The target is a vWA domain-containing protein from Vulcanisaeta.

Target sequence: MLTRSRSNSKHVICVTDGRTVNSSMCIKEAVKLRRSGTTISTIAIGENSDDELLMRLSKIGGGLFIKISSIHDLGKALIMDKLHSI

Starting binder sequence: MLIKALAFKKGSIQYLIIIREEYEDEDDEDDRYYKVYIFEITKTSVSTFQLWFDSLDEAEKFIEKFVKENNLEEIDPKDLGIKGAYPYDLYNNQ

Predicted complex (target, then binder):
């Protein structure tokens, strides 16, 4: 599974093209981040991602869940996320 | 359920933007959500972006920001030069 995270002091973006082995641990980490004041968006690439988990993580984190078909569109998805998050 | 379909252009690039009301299909106790599709259509490709919102207001506010930030010009959806029907099928979905 490929996973990327970009953050500053306020907002984290989780990017993945696959499924995680430990979804309960991902949820626990999202809760910890949100409690510290960090918002979380998630971006799914392709048809093999765990969209249900990523949507759940973004809901916990107060950010967006965005799905794209190709990594070539990631830059535009990041811009869309920034537009929403302020 | 289809809520809204809007079309735009910027130069030779066209956009189809669709809001659908959908329901979680899994075993969650679920609420409806609003799915925004953005199709960026060039002569050679269609790029698809799907975004999920909890409310229609959030979805519509996002679309307004997207249109303004990208300086998109609204056009009649019938004027889209869609080949291959995938965005069209979603737009015309029963």
């Amino acid at each position: 599974m490929l996973t990327r995270s970009r953050s500053n002091s306020k907002h984290v973006i989780c990017v993945t093209d696959g499924r995680t082995v430990n979804s309960s641990m991902c949820i626990k980490e999202a809760v910890k981040l949100r409690r510290s004041g960090t918002t979380i968006s998630t971006i799914a690439i392709g048809e093999n991602s765990d969209d249900e988990l990523l949507m759940r993580l973004s809901k916990i984190g107060g950010g967006l869940f965005i799905k794209i078909s190709s990594i070539h569109d990631l830059g535009k998805a990041l811009i869309m996320d920034k537009l929403h998050s302020i | 359920m289809l809520i809204k379909a809007l079309a735009f252009k910027k130069g030779s690039i066209q956009y189809l933007i669709i809001i659908r009301e959908e329901y979680e299909d899994e075993d969650d106790e679920d609420d409806r959500y609003y799915k925004v599709y953005i199709f960026e259509i060039t002569k050679t490709s269609v790029s698809t972006f799907q975004l999920w919102f909890d409310s229609l207001d959030e979805a519509e506010k996002f679309i307004e920001k997207f249109v303004k930030e990208n300086n998109l010009e609204e056009i009649d959806p019938k004027d889209l030069g869609i080949k291959g029907a995938y965005p069209y099928d979603l737009y015309n979905n029963q």

All structures and binding effects described here come from computation, and none has been measured.

The first mutant combines Q50E and W52A, both in strand 4 of the binder. Q50 rests against the target's K67 and W52 against its M55, F65 and K67, while their backbones hydrogen bond to K67 and F65, respectively. The mutant is predicted to bind much more weakly than the starting design. No reliable bound structure emerges, and either mutation could be responsible.

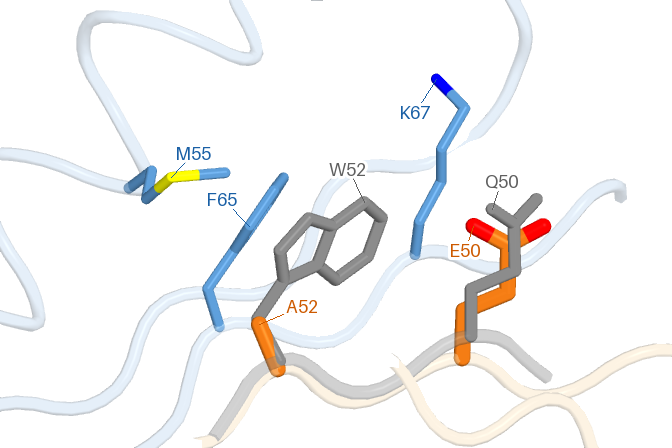
Q50E and W52A overlaid on the starting pose by target M55, F65 and K67, with old side chains gray, new ones orange and target residues blue. These views use one predicted model apiece and draw its polar contacts as dashes; the discussion ignores those that don't recur across predictions.

W52A alone removes the indole ring that lies on the target's M55, F65 and K67. It is predicted to be highly deleterious, again leaving the binding mode uncertain. Alanine can still form backbone hydrogen bonds, so the likely loss is the broad nonpolar surface of tryptophan.

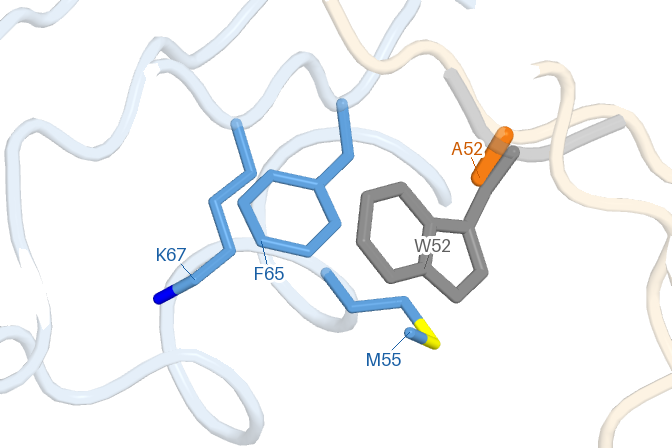
W52A overlaid on the starting pose, with target M55, F65 and K67.

D28L replaces a binder loop aspartate that has no lasting contact with the target. The mutation is predicted to be neutral and is not kept. Leucine finds no partner either, and a hydrophobic side chain presumably adds little where there is nothing to bury it against.

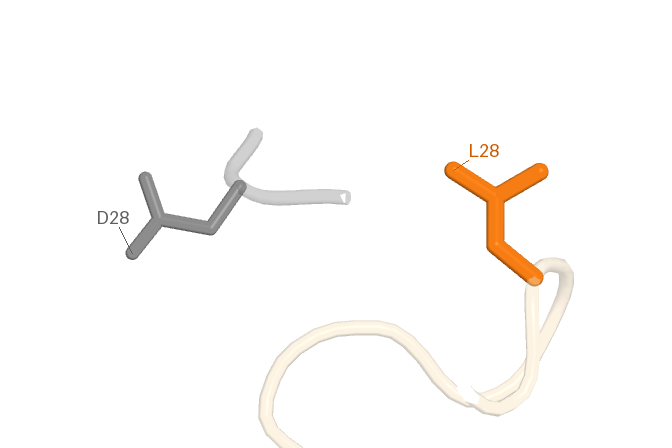
D28L, with no target residue near enough to show.

G81P changes another binder loop residue that lies away from the target. This mutant is predicted to bind more tightly and becomes the best design so far. Proline makes no steady contact, and the binder's F62 actually loses touch with the target's L83, so the contacts do not explain the gain. Proline restricts backbone motion and may steady the loop.

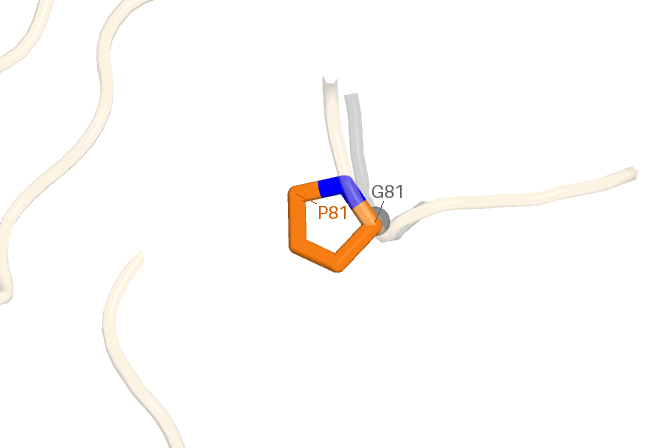
G81P, with no target residue in range.

On the G81P background, Q50E is paired with D79N. The binder's Q50 shares a backbone hydrogen bond with the target's K67, whereas D79 sits in a loop off the interface. The pair is expected to hurt binding. E50 keeps the hydrogen bond and N79 stays out of contact. Elsewhere in the binder, W52 leaves the target's K67 and F62 returns to its L83. This mutant alone cannot say which mutation matters.

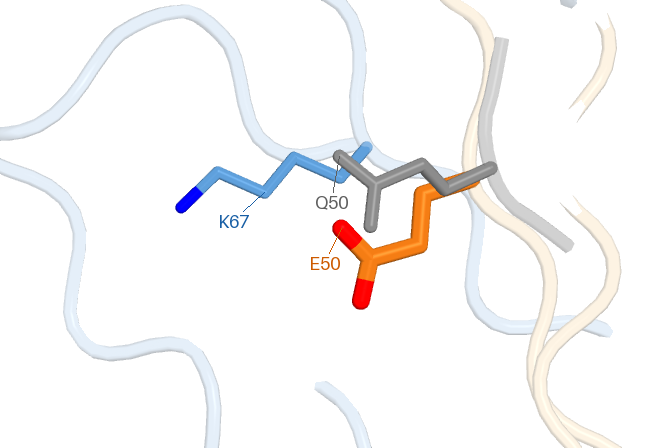
Q50E from the double mutant, beside target K67.

Next comes Q50E by itself, at the same backbone link to the target's K67. It is predicted to weaken binding, so D79N is not needed for a loss. E50 retains the hydrogen bond and lies against K67, but no salt bridge appears, and the binder's W52 again loses that lysine while F62 regains the target's L83. Glutamate may disturb the packing around K67: a nearby opposite charge does not guarantee a useful ion pair.

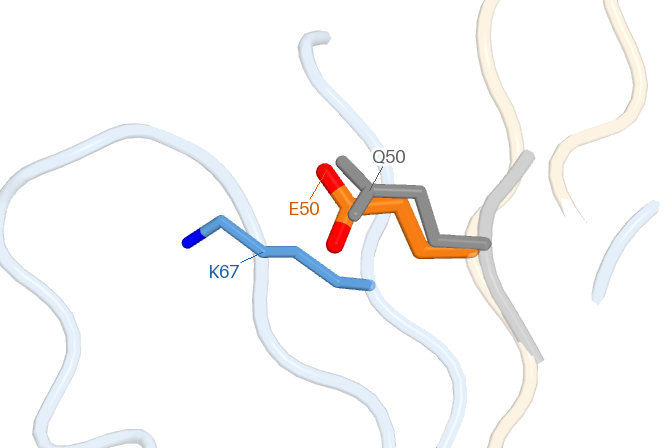
Q50E as a single mutation, beside target K67.

F49Y and I82G are made together. F49, in binder strand 4, nestles among the target's I68, D73, K76 and M80, and the binder's I82 is a loop residue with no steady contact. The mutant is predicted to bind more weakly. Y49 touches the same residues, G82 touches none, and the binder's F62 picks up the target's L83. These contacts offer no explanation. Burying a hydroxyl could be costly, as could loosening the loop with glycine.

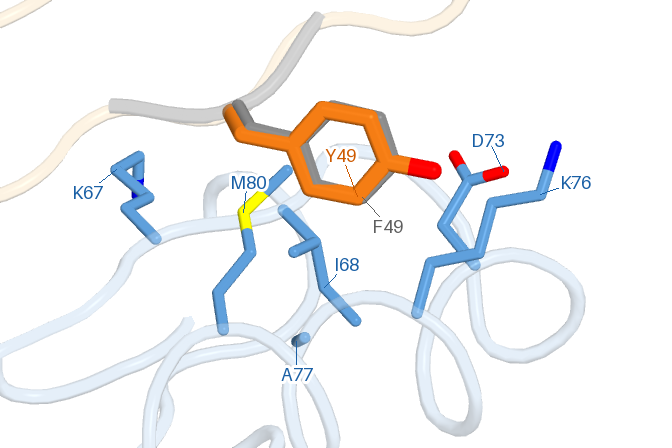
F49Y among target K67, I68, D73, K76, A77 and M80.

E40Y with Q50W puts aromatic rings at two polar binder positions. E40, in strand 3, forms a salt bridge with the target's K76, and Q50 pairs with the backbone of its K67. The combination is predicted to be severely damaging, and no dependable complex is obtained. Tyrosine cannot make the salt bridge and tryptophan may crowd the strand pairing, but their effects cannot be separated.

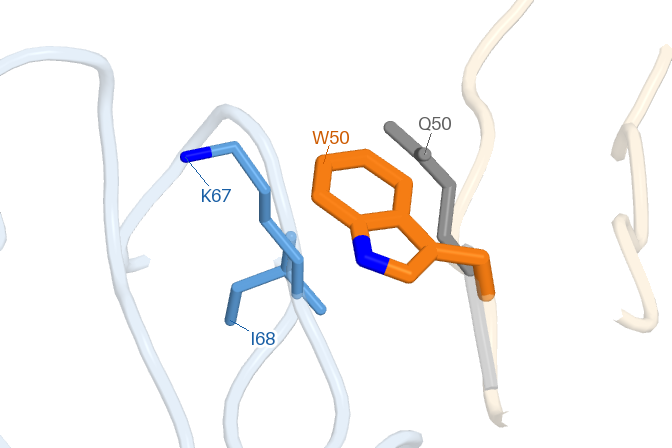
Q50W overlaid on the earlier pose, near target K67 and I68.

Q50Y places a ring at the binder position paired with the target's K67, with no other change. Binding is predicted to weaken sharply, and the binder has no convincing placement. Taken with the glutamate and tryptophan mutants, this suggests that the site suits a slender, uncharged side chain.

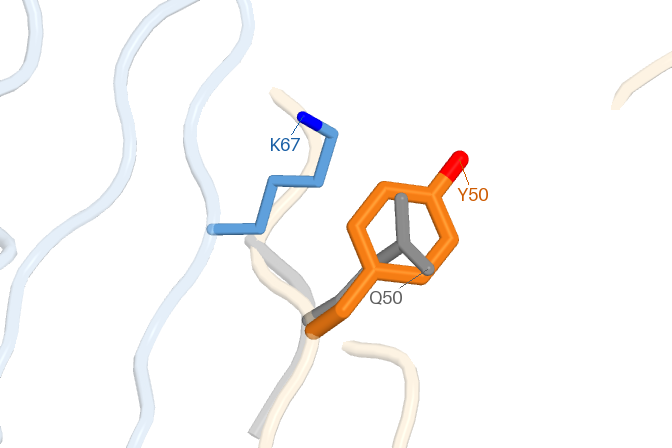
Q50Y next to target K67.

F49L exchanges the binder ring lying among the target's I68, D73, K76 and M80 for a smaller, branched side chain. It is expected to hurt badly, and the model settles on no clear complex. Hydrophobicity alone seems insufficient here, perhaps because leucine lacks the reach and flat face of phenylalanine.

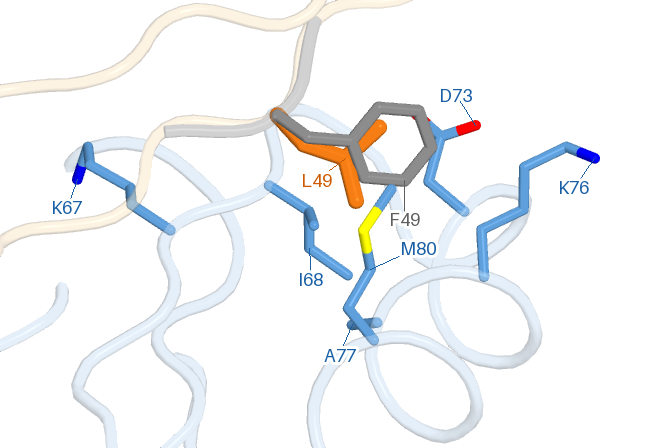
F49L with target I68, D73, K76 and M80.

Another mutant joins F49Y, at that same pocket, to F62K. F62 belongs to binder helix 1 and contacts the target's M80 and H84. The pair is predicted to be strongly deleterious, with no trustworthy bound structure. The earlier F49Y mutant kept its pose, which casts suspicion on placing a charged lysine against M80, although F62K is never tested alone.

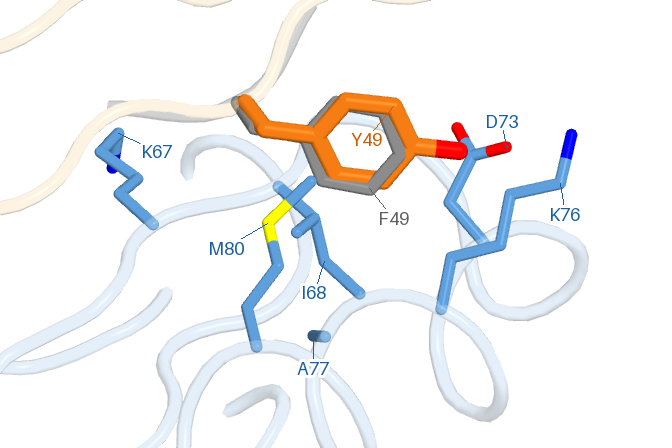
F49Y overlaid on the earlier pose, with target I68, D73, K76 and M80.

E40R and L51A alter the binder's salt bridge to the target's K76 and a strand 4 leucine lying on the target's I66 and M80. The mutant is predicted to bind far more weakly, and its position on the target is unresolved. Arginine could repel K76 and alanine could leave a cavity, so both are plausible causes.

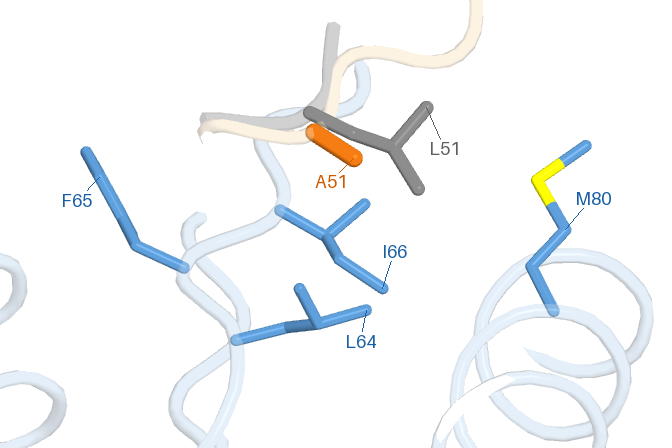
L51A overlaid on the earlier pose, facing target L64, F65, I66 and M80.

E24F comes with N92L. The binder's E24 is a loop residue that only grazes the target's M55 and K59, and in the starting design it lay near the like-charged target E52. N92, in binder helix 2, has no steady contact. The pair is predicted to strengthen binding and joins G81P in the best design so far.

F24 now lies across the target's D51, E52 and M55, while L92 remains off the interface. The binder's W52 also reaches the target's D51 and its F62 regains the target's L83, though binder D31 comes close to the like charge of target E52. Replacing an acid with a ring that covers M55 is a reasonable explanation beside this acidic patch, but N92L may contribute too.

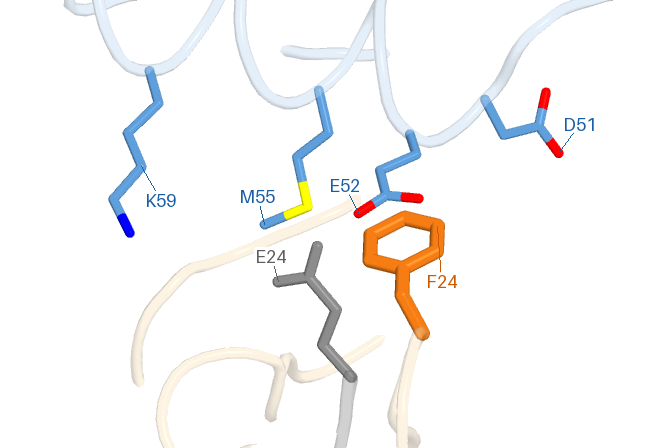
E24F beside target D51, E52, M55 and K59.

With those mutations in place, E69A shortens a binder helix 1 residue that touches the target's L83. It is predicted to be tolerated, without a gain, and is not carried forward. Alanine still reaches L83, although the binder's Q50 stops leaning on the target's K67. The carboxylate at position 69 appears dispensable.

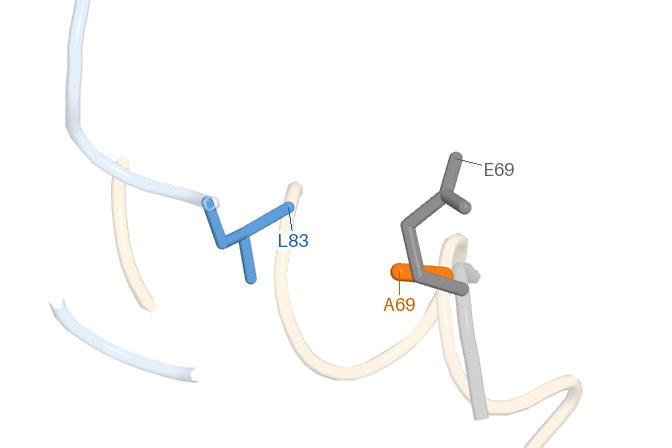
E69A next to target L83.

F49S puts a small polar residue where the binder's ring meets the target's I68, D73, K76 and M80. The mutation is predicted to be very damaging. Serine only brushes the target's K67, I68 and M80, and the binder's S47 shifts its hydrogen bond from D73 to K76. Binder F24 and W52 also lose target D51 and K67, respectively. Emptying this pocket seems to unsettle the wider interface.

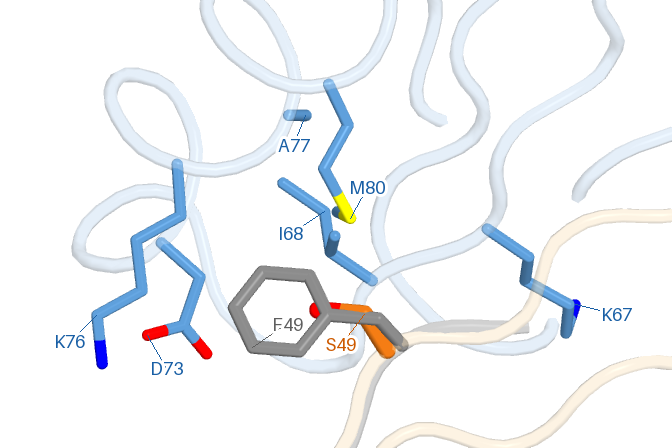
F49S among target K67, I68, D73, K76 and M80.

F53L changes the binder strand 4 residue that covers the target's L64. The mutant is predicted to bind more weakly. Leucine still contacts L64, and the binder's T48 gains a backbone hydrogen bond to the target's S69, but binder F24 and Q50 lose their side-chain contacts with target D51 and K67, respectively. The smaller residue may let the strand sit differently, at a cost that the extra hydrogen bond does not repay.

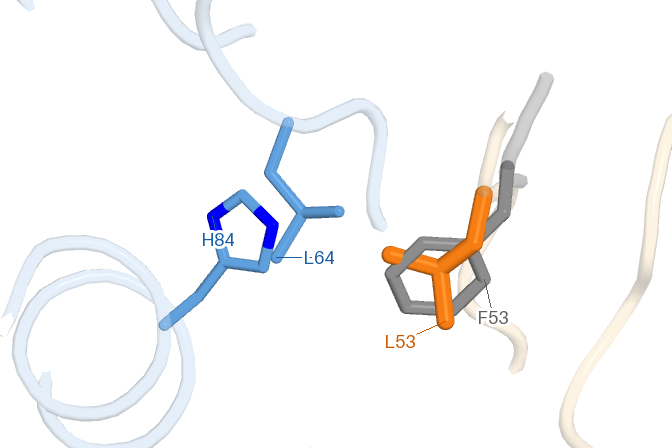
F53L near target L64 and H84.

F24S and L51I are combined. The binder's F24 covers the target's D51, E52 and M55, and its L51 contacts the target's I66 and M80. These mutations are expected to hurt. S24 has no steady contact, and I51 touches L64 and I66 but misses M80. Binder W52 and F62 also let go of target D51 and L83, respectively. Losing the ring and moving the leucine's branch point could each reduce packing.

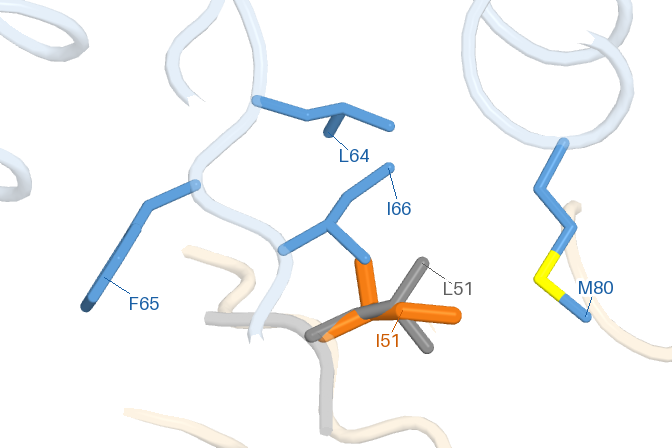
L51I facing target L64, F65, I66 and M80.

W52Y with F53A shrinks neighboring aromatics in binder strand 4. W52 spans the target's D51, M55, F65 and K67, and F53 covers its L64. The predicted weakening is large. Y52 keeps the backbone hydrogen bond but rests only on F65, A53 has no lasting contact, and the binder's F24 slips off the target's D51. Backbone pairing apparently cannot make up for the lost side-chain coverage, though each mutation's share is unknown.

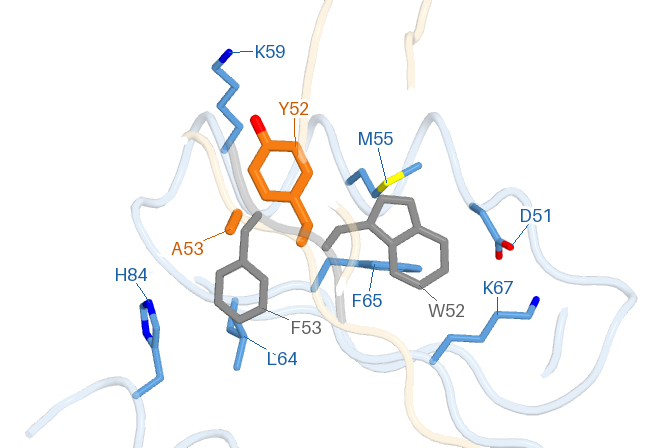
W52Y and F53A, with target D51, M55, L64, F65 and K67.

F49M offers a flexible hydrophobic chain in place of the binder ring among the target's I68, D73, K76 and M80. It is predicted to be highly deleterious. Methionine touches the target's I66, I68, K76, A77 and M80, and the binder's K65 gains a hydrogen bond to the target's L83 backbone. However, binder S47 loses its hydrogen bond to D73, E40 packs less closely against K76, and F24 leaves D51. A rigid ring probably fits this pocket and positions its neighbors better.

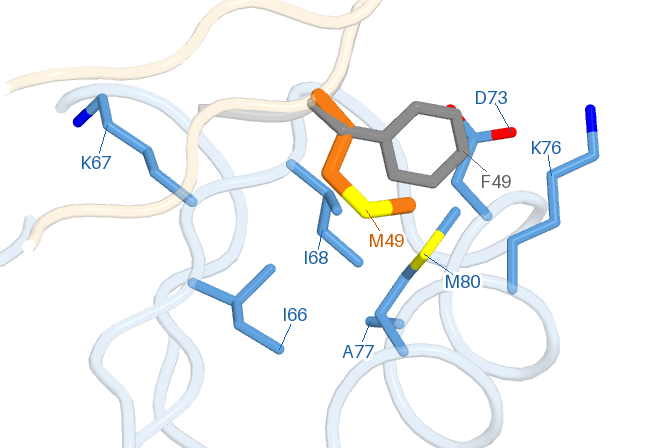
F49M among target I66, I68, D73, K76, A77 and M80.

The best design overall carries E24F, G81P and N92L, and is predicted to bind much more tightly than the starting design, with a confidently modelled interface.

Final binder sequence: MLIKALAFKKGSIQYLIIIREEYFDEDDEDDRYYKVYIFEITKTSVSTFQLWFDSLDEAEKFIEKFVKENNLEEIDPKDLPIKGAYPYDLYLNQ

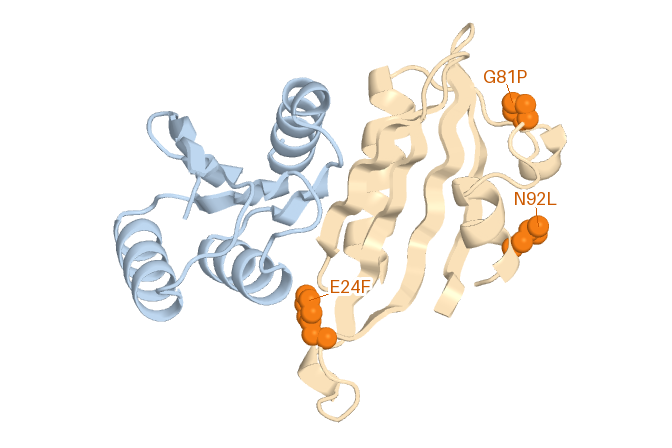
The final complex, with the target pale blue, the binder pale orange and the mutated side chains as orange spheres.

The predictions favor a binder strand that pairs with the target's backbone at F65 and K67 and covers the surrounding surface with large nonpolar side chains. The clearest needs on the binder are phenylalanine at 49, among the target's I68, D73, K76 and M80, and tryptophan at 52, over its M55 and F65. Neutral glutamine is preferred at 50 and phenylalanine at 53. Evidence from double mutants also supports binder L51 and F62 against the target's M80, and F24 over its D51, E52 and M55.

Around this core, the modelled complex has salt bridges from binder E40 and D54 to target K76 and K59, respectively, and a hydrogen bond from binder S47 to target D73, none of them tested alone. Binder helix 1 lines the target's L83, where position 69 accepts alanine, and proline is favored away from the interface at 81. The predictions argue against shrinking the strand's aromatics, replacing F49 with a non-aromatic residue, or putting an acid or a bulky ring at 50. Less certainly, they discourage positive charge facing the target's K76 or M80.